Fitting an antibody Fv to UPF0102 protein SE15_06040

The starting design is an antibody Fv with no reliably modelled position on its target, the UPF0102 protein SE15_06040 from Anaerolineae. All structures and binding effects here come from computation, not laboratory measurement.

Starting design: VH: QVQLVESGGGVVQPGRSLRLSCAASGFTFSSYSMHWVRQAPGKGLEWVAIIWYDGSKKYYADSVKGRFTISRDNSKNTLHLQMNSLRAEDTAIYYCARTLESRGGGDYIGLIAVWGQGTTVTVSS VL: QSVLTQPPSVSEAPRQRVTISCSGSSSNIGDYLINWYQQFPGKAPKLLIYYDDFRPSGVSDRFSGSKSGTSASLAISGLQSEDEAYYYCAADDSSNKSYVFGGGTKLTVL

Target: MKNYNHSLGSWGERLAAAYLAERGFEILERNFYTPYGELDLVIRRANEMVFVEVKTRSSEMFGWPELALTPKKRAHLLNAALYYLEQHPEFEGDWRIDVIAIRRVIGKKSPELLWIENVLA

Predicted starting complex, target first:
């Protein structure tokens, strides 16, 4: 369950998917289940595969949420990504895990987005 | 490069049928939901129909329900619109269009982002 | 009668700013993000603004979107003669499981 109502969280994942698609990524999976947890988005552009964790929050402040992942969350995401890659041995390119943070400033309907690449590096 | 090329337009009498096709290239066709949108001469855009990327769901504008059928052949990268019982008000340029994001759907129709150049259908006696 | 209401035309002098309004309801603009399309005569539409205020690659930052309640606006600053076109707002509509367009606004650069 996301930290906000379901419509806010679902909306955030949809926005992230559209944002990435406009930048040339194909969405391979949404909310993909693995034994190690759910992958929010799996995307690809040419020889680059990216596993995207989407974080959404509402804030009266202009600051972004902390984007650091706990050691437990890092392990779960890594294992989920490796599980996906094992299912797709035809893929021979580079891969990484990114975070997309989305915030919705109270009093505005339009969201703001921050994309942090390669968060496990 | 992404391309959508419509064909099959022409002049037909009211009550007749016409089948439009759209050839897609430059992207993984089976990953994207597809739309038809039309524009009558001198008028605005009117959404006609959507088909999900896997063909599992179809939705239609009220103005064409029961007369038009959207379909796709993912093995040939083609989208189709079968138009039956054509009326004068169906006269328009018909655009094939693709969603921005792949595997869209769920609780919403999805953003139209990529457009073909259109094919003209004229229904007159 | 378009589900989304736009003025039929707007005009403004070069280098000035113009806004194009789009009024809808809770079942479309209220529930969903709004998109804007630009269409030159004889050409297919082009996505101009998606999801209220995001710009696709290659769209000038002179174009911006905003939304408040069930109304949205497209703003064009630094008007140029090449901005003369038709502009459409669009959104999902939950009441009919459909995609809806505004009636379109013709922009004339004086």
């Amino acid at each position: 369950m996301k930290n906000y109502n379901h419509s806010l969280g679902s909306w955030g994942e949809r926005l992230a998917a559209a944002y990435l698609a406009e930048r040339g990524f194909e969405i391979l999976e949404r909310n993909f289940y693995t034994p190690y947890g759910e992958l929010d988005l799996v995307i690809r552009r040419a020889n680059e595969m990216v596993f995207v964790e989407v974080k959404t929050r509402s804030s009266e402040m202009f600051g972004w949420p902390e984007l650091a992942l706990t050691p437990k969350k890092r392990a779960h995401l890594l294992n989920a990504a490796l599980y996906y890659l094992e299912q797709h041995p035809e893929f021979e390119g580079d891969w990484r895990i990114d975070v997309i943070a989305i915030r919705r400033v109270i009093g505005k309907k339009s969201p703001e987005l921050l994309w942090i690449e390669n968060v496990l590096a | 490069q992404v391309q959508l090329v419509e064909s099959g337009g022409g002049v037909v009498q009211p009550g007749r049928s016409l089948r439009l096709s759209c050839a897609a290239s430059g992207f993984t066709f089976s990953s994207y939901s597809m739309h038809w949108v039309r524009q009558a001469p001198g008028k605005g855009l009117e959404w006609v129909a959507i088909i999900w990327y896997d063909g599992s769901k179809k939705y239609y504008a009220d103005s064409v329900k029961g007369r038009f059928t959207i379909s796709r052949d993912n093995s040939k990268n083609t989208l189709h619109l079968q138009m039956n019982s054509l009326r004068a008000e169906d006269t328009a340029i018909y655009y094939c269009a693709r969603t921005l994001e792949s595997r869209g759907g769920g609780d919403y129709i999805g953003l139209i982002a990529v457009w073909g150049q259109g094919t003209t259908v004229t229904v007159s006696s | 009668q378009s589900v989304l209401t736009q003025p039929p035309s707007v005009s403004e002098a070069p280098r000035q700013r113009v806004t194009i309004s789009c009024s809808g309801s809770s079942s479309n603009i209220g529930d969903y993000l709004i998109n804007w399309y630009q269409q030159f005569p004889g050409k297919a539409p082009k996505l101009l603004i998606y999801y209220d205020d995001f710009r696709p690659s290659g769209v000038s930052d002179r174009f911006s979107g905003s939304k408040s309640g069930t109304s949205a606006s497209l703003a064009i600053s630094g008007l140029q003669s090449e901005d003369e076109a038709y502009y459409y707002c669009a959104a999902d509509d939950s009441s009919n499981k459909s995609y809806v367009f505004g009636g379109g606004t013709k922009l004339t650069v004086l």

HC and LC mark the binder's heavy and light chains, each numbered sequentially rather than by an antibody scheme. Each variant is built on and compared with the parent sequence, the best design so far.

Would HC G105→P / LC S94→Q hurt the binder's grip on the target?

Prediction: No, it would improve it, and both swaps stay. A defined pose appears, with HC P105 in CDR-H3 resting against target R30 and LC Q94 grazing target R14. Proline in place of flexible glycine may steady the loop, though the two swaps' effects cannot be separated.

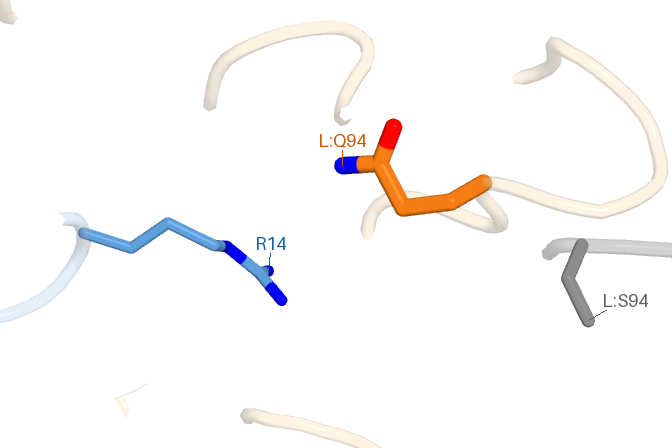
LC S94→Q beside target R14, with the old binder laid onto the new pose (old side chain gray, new orange, target blue). Each close-up shows one of several predicted models, with close polar atoms joined by dashes; only those that persist from model to model count as bonds in the text.

Should HC R103→L / LC Y51→V / LC F54→M / LC P56→V count as a gain in binding?

Prediction: No, it is about neutral, and the parent sequence stands. HC L103 still lies against target L28 but lacks arginine's hydrogen bonds. In CDR-L2, the valines only brush target A18 and E22, while methionine keeps target L15 and Y19 and loses L113. The contacts do not explain why these losses cost so little.

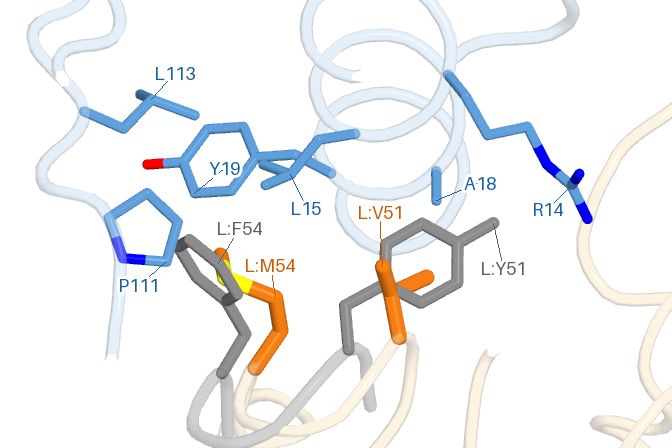
LC F54→M / LC Y51→V among target L15, A18, Y19 and L113.

Is HC Y32→F / HC Y108→R a poorer binder than the parent sequence?

Prediction: Yes, far poorer, with no dependable pose. HC Y32 hardly reaches target E26 in the parent, whereas HC Y108 leans on target R14. An arginine there would put two positive charges together, a plausible cause.

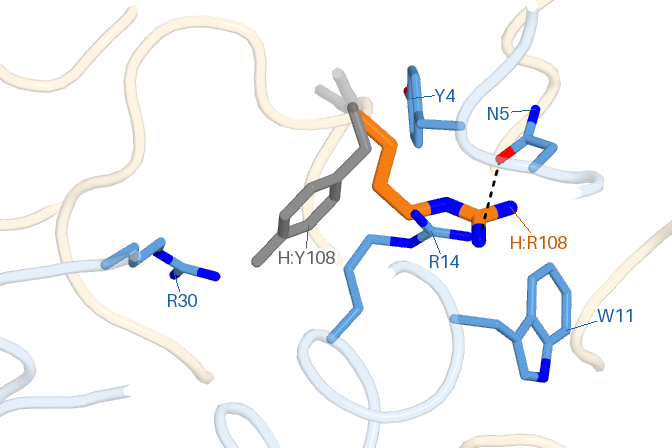
HC Y108→R near target Y4, W11, R14 and R30.

Would HC E101→M / HC S102→E / LC L33→A / LC F54→M loosen the binder's hold?

Prediction: Yes, greatly, leaving its position unresolved. In the parent, HC E101 forms a salt bridge with target R30, and HC S102 hydrogen-bonds to the backbone of target I27. Methionine cannot keep the bridge, and glutamate may not fit serine's place. The other swaps seem less suspect: LC L33 has no lasting contact, and LC F54→M also occurs in the neutral variant.

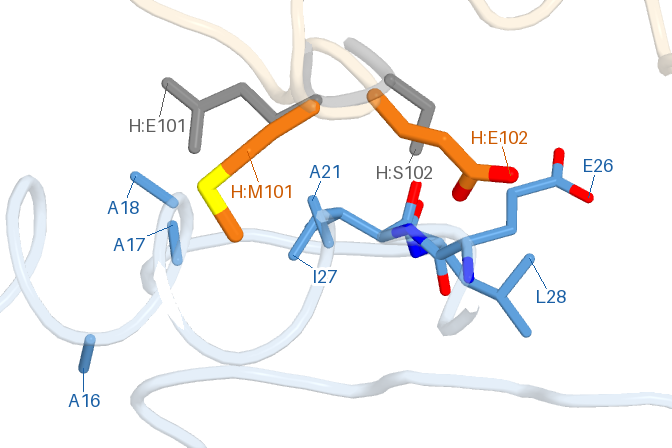
HC E101→M / HC S102→E laid onto the earlier pose, near target A17, A18, E26 and I27.

Should LC L33→E / LC S57→T be considered a gain-of-binding variant?

Prediction: Yes, it gains binding and becomes the parent sequence. LC E33 just reaches target W11 and R14, whose positive charge may suit it. LC T57 preserves serine's hydrogen bonds to target E22. Elsewhere, LC D53 gains a hydrogen bond to target S110 and HC E101 meets target A21, although LC D92 loses its salt bridge to target R14.

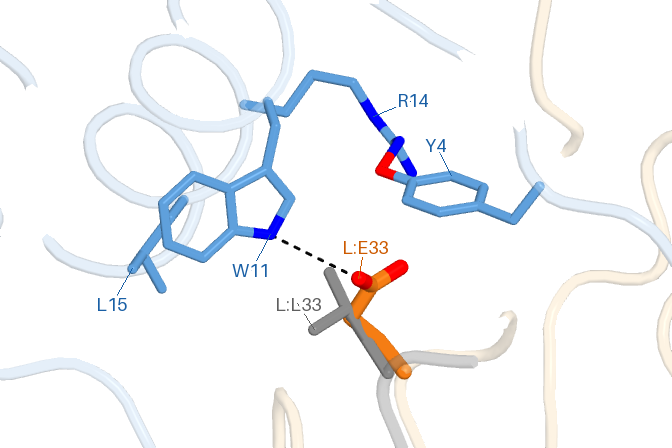
LC L33→E beside target Y4, W11, R14 and L15.

Does LC R55→Y / LC D93→G bind less well than the parent sequence?

Prediction: Yes, much less well. LC position 55 trades a glancing contact with target E22 for one with R23, and LC position 93 has no steady partner before or after. HC E101 leaves target A17, but other CDR-H3 contacts form, so the contacts hardly account for the drop.

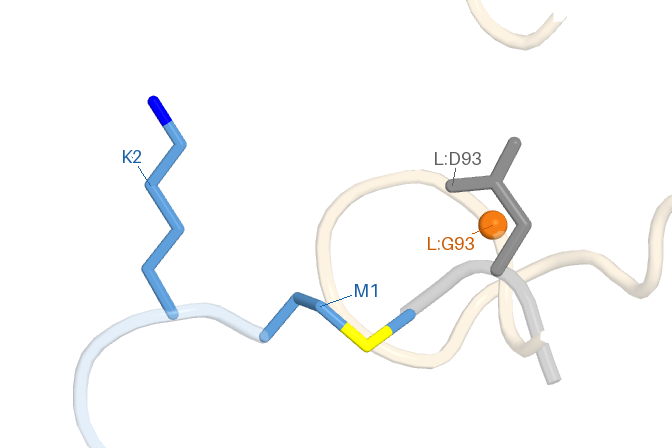
LC D93→G with target M1 and K2.

Would HC S102→Q / HC Y108→F weaken the grip?

Prediction: Yes, severely, and no trustworthy pose remains. Phenylalanine keeps the ring that lies against target R14, losing only a hydroxyl. Glutamine may be too long to reproduce serine's bond to the target I27 backbone, though either swap could be responsible.

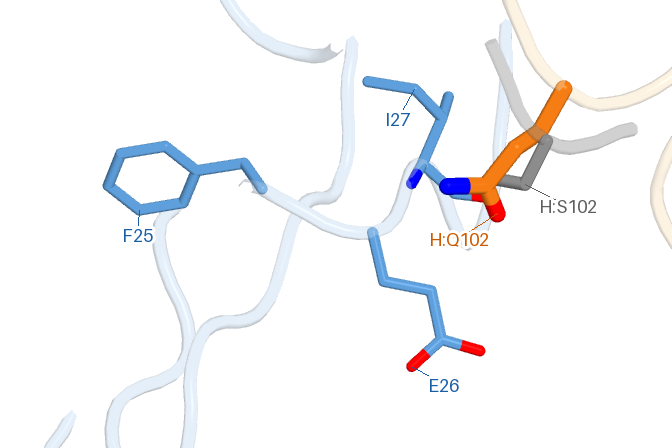
HC S102→Q beside target F25, E26 and I27.

Should we expect HC Y108→H / LC D53→S to gain binding?

Prediction: Yes, it gains, and both swaps carry forward. HC H108 exchanges tyrosine's packing against target R14 for a hydrogen bond to target N5. LC S53 loses aspartate's hydrogen bond and merely skims target S110 and P111. A smaller polar ring may suit the target's N-terminal loop, but histidine is not tested alone.

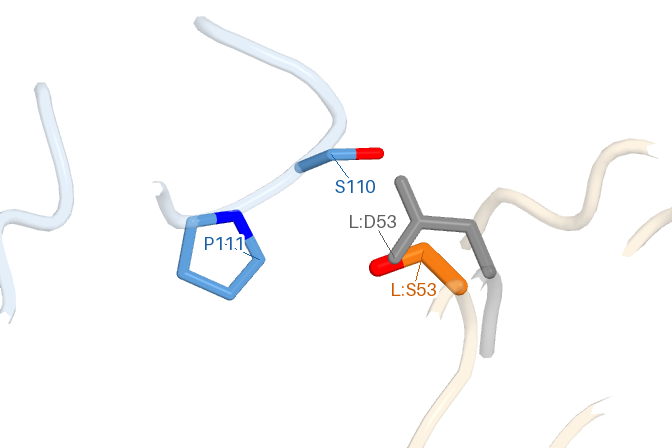
LC D53→S beside target S110 and P111.

Is HC E101→Y / HC S102→E / LC E33→L / LC T57→R a weaker binder than the parent sequence?

Prediction: Yes, far weaker, with no settled placement. The swaps remove two salt bridges, HC E101 to target R30 and the one LC E33 now makes to target R14. They also replace the small hydroxyl side chains bonded to target I27 and E22. Any of these losses could matter.

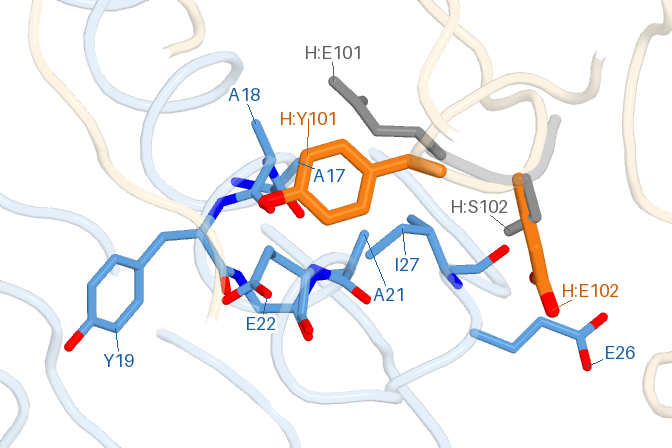
HC E101→Y / HC S102→E laid onto the earlier pose, near target A17, A18, A21 and I27.

Would HC S102→W / HC P105→I hurt the hold on the target?

Prediction: Yes, badly. Tryptophan keeps a bond to the target I27 backbone and spreads across I27, L28 and E29, while isoleucine touches target R14 and R30. Yet the pose shifts, separating HC S31 from target E26, HC L100 from target A21 and HC E101 from target A17. Added bulk seems to win local contact at the expense of overall fit.

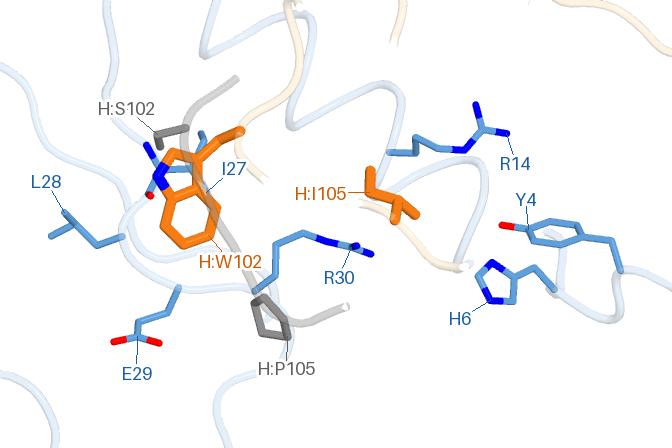
HC S102→W / HC P105→I among target R14, I27, L28, E29 and R30.

Should HC S102→T / LC Y50→H be counted a gain?

Prediction: No, it loses binding heavily and cannot be placed with confidence. LC Y50, a framework residue, covers A18, Y19 and E22 on the target helix in the parent. Histidine may cover them poorly, or threonine's extra methyl may crowd the target strand at I27.

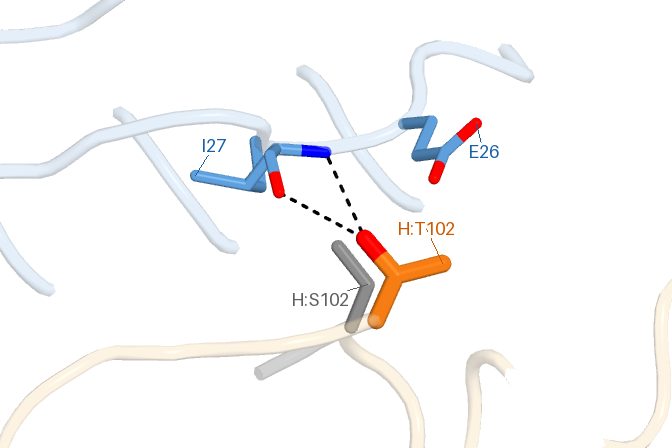
HC S102→T beside target E26 and I27.

Is HC K57→N / HC T99→N / HC G106→R / LC N96→R a poorer binder than the parent sequence?

Prediction: No, a better one, and all four swaps are kept. None of the old residues touches the target consistently. Now HC R106 bonds backbone to backbone with target K2, HC N57 grazes target M1, and HC Y59 both packs against and hydrogen-bonds to that methionine. HC N99 and LC R96 remain unengaged. Holding the target's N-terminus may outweigh the loss of LC E33's salt bridge to target R14.

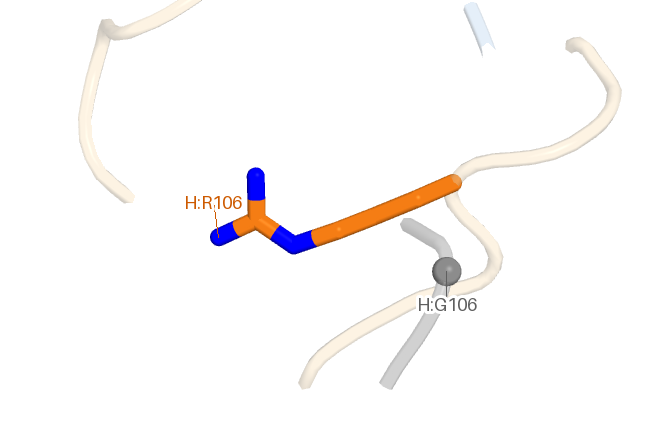
HC G106→R, with no target residue close enough to draw.

Would HC Y32→K / HC D107→W / LC Y32→N / LC Y50→E loosen the grip?

Prediction: Yes, sharply, and the pose becomes uncertain. In the parent, HC D107 and LC Y32 both lie against target Y4, while HC Y32 only skims target E26. The swaps may spoil the fit around Y4, and LC E50 would replace an aromatic ring with a negative charge beside target E22.

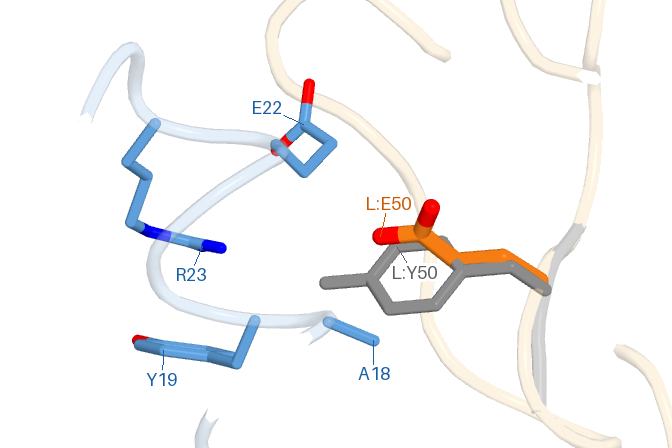
LC Y50→E laid onto the earlier pose, beside target A18, Y19, E22 and R23.

Should HC S31→N / HC S56→N be considered a gain in binding?

Prediction: No, binding is about level, so the parent sequence stays. Asparagine at HC position 31 hydrogen-bonds to target E26 as serine does, and HC position 56 finds no regular partner either way.

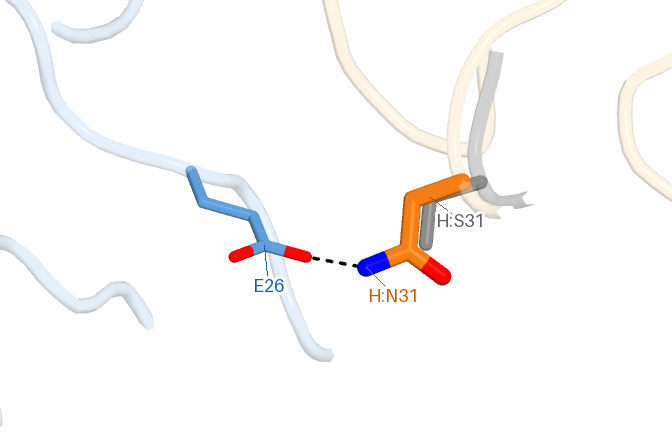
HC S31→N beside target E26.

Is HC R103→E / LC F54→M a poorer binder than the parent sequence?

Prediction: Yes, poorer. HC E103 gives up packing against target L28 and scarcely meets R30, while LC M54 keeps target L15 and P111 but loses Y19. LC E33 regains its bridge to target R14, but HC Y59 and HC R106 release target M1 and K2, again suggesting that the N-terminus matters.

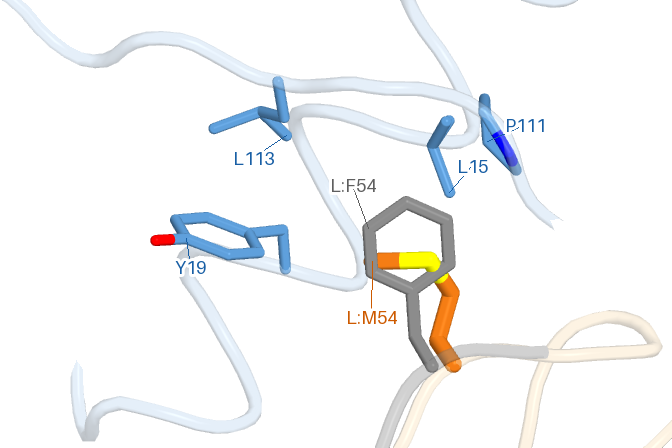
LC F54→M among target L15, Y19, P111 and L113.

The best design overall carries HC K57→N / T99→N / G105→P / G106→R / Y108→H and LC L33→E / D53→S / S57→T / S94→Q / N96→R. It is predicted to bind far better than the start, through a confidently modelled interface.

Final design: VH: QVQLVESGGGVVQPGRSLRLSCAASGFTFSSYSMHWVRQAPGKGLEWVAIIWYDGSNKYYADSVKGRFTISRDNSKNTLHLQMNSLRAEDTAIYYCARNLESRGPRDHIGLIAVWGQGTTVTVSS VL: QSVLTQPPSVSEAPRQRVTISCSGSSSNIGDYEINWYQQFPGKAPKLLIYYDSFRPTGVSDRFSGSKSGTSASLAISGLQSEDEAYYYCAADDQSRKSYVFGGGTKLTVL

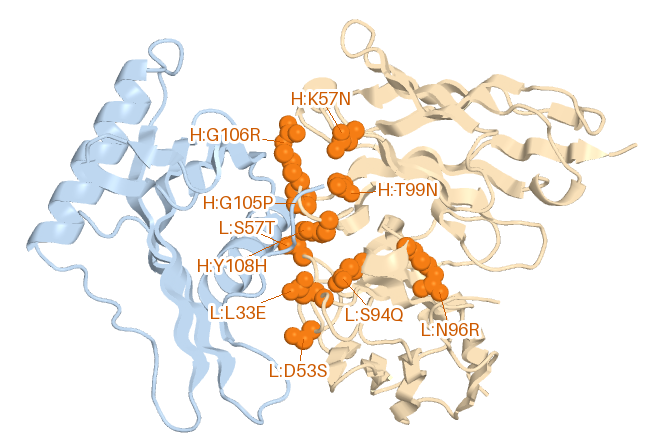
The final complex, target pale blue and binder pale orange, with side chains that differ from the start as orange spheres.

What, then, does this target want? Along its I27 to R30 strand, the predictions favor an acid at HC 101 to pair with R30, a small serine at HC 102 to bond to the backbone, and proline at HC 105. On its helix, they favor HC L100, aromatic rings at LC 50, 51 and 54, and a small hydroxyl at LC 57 for target E22, though LC 51 and 54 show some tolerance. At its N-terminal loop, they favor backbone hydrogen bonds from HC Y59 and HC R106, with HC D107, HC H108, LC Y32 and LC E33 gathered around target Y4.

They argue against placing like charges beside target R14 or E22, and most consistently against replacing HC S102: every variant that does so is predicted to bind far worse, although each also carries at least one other swap.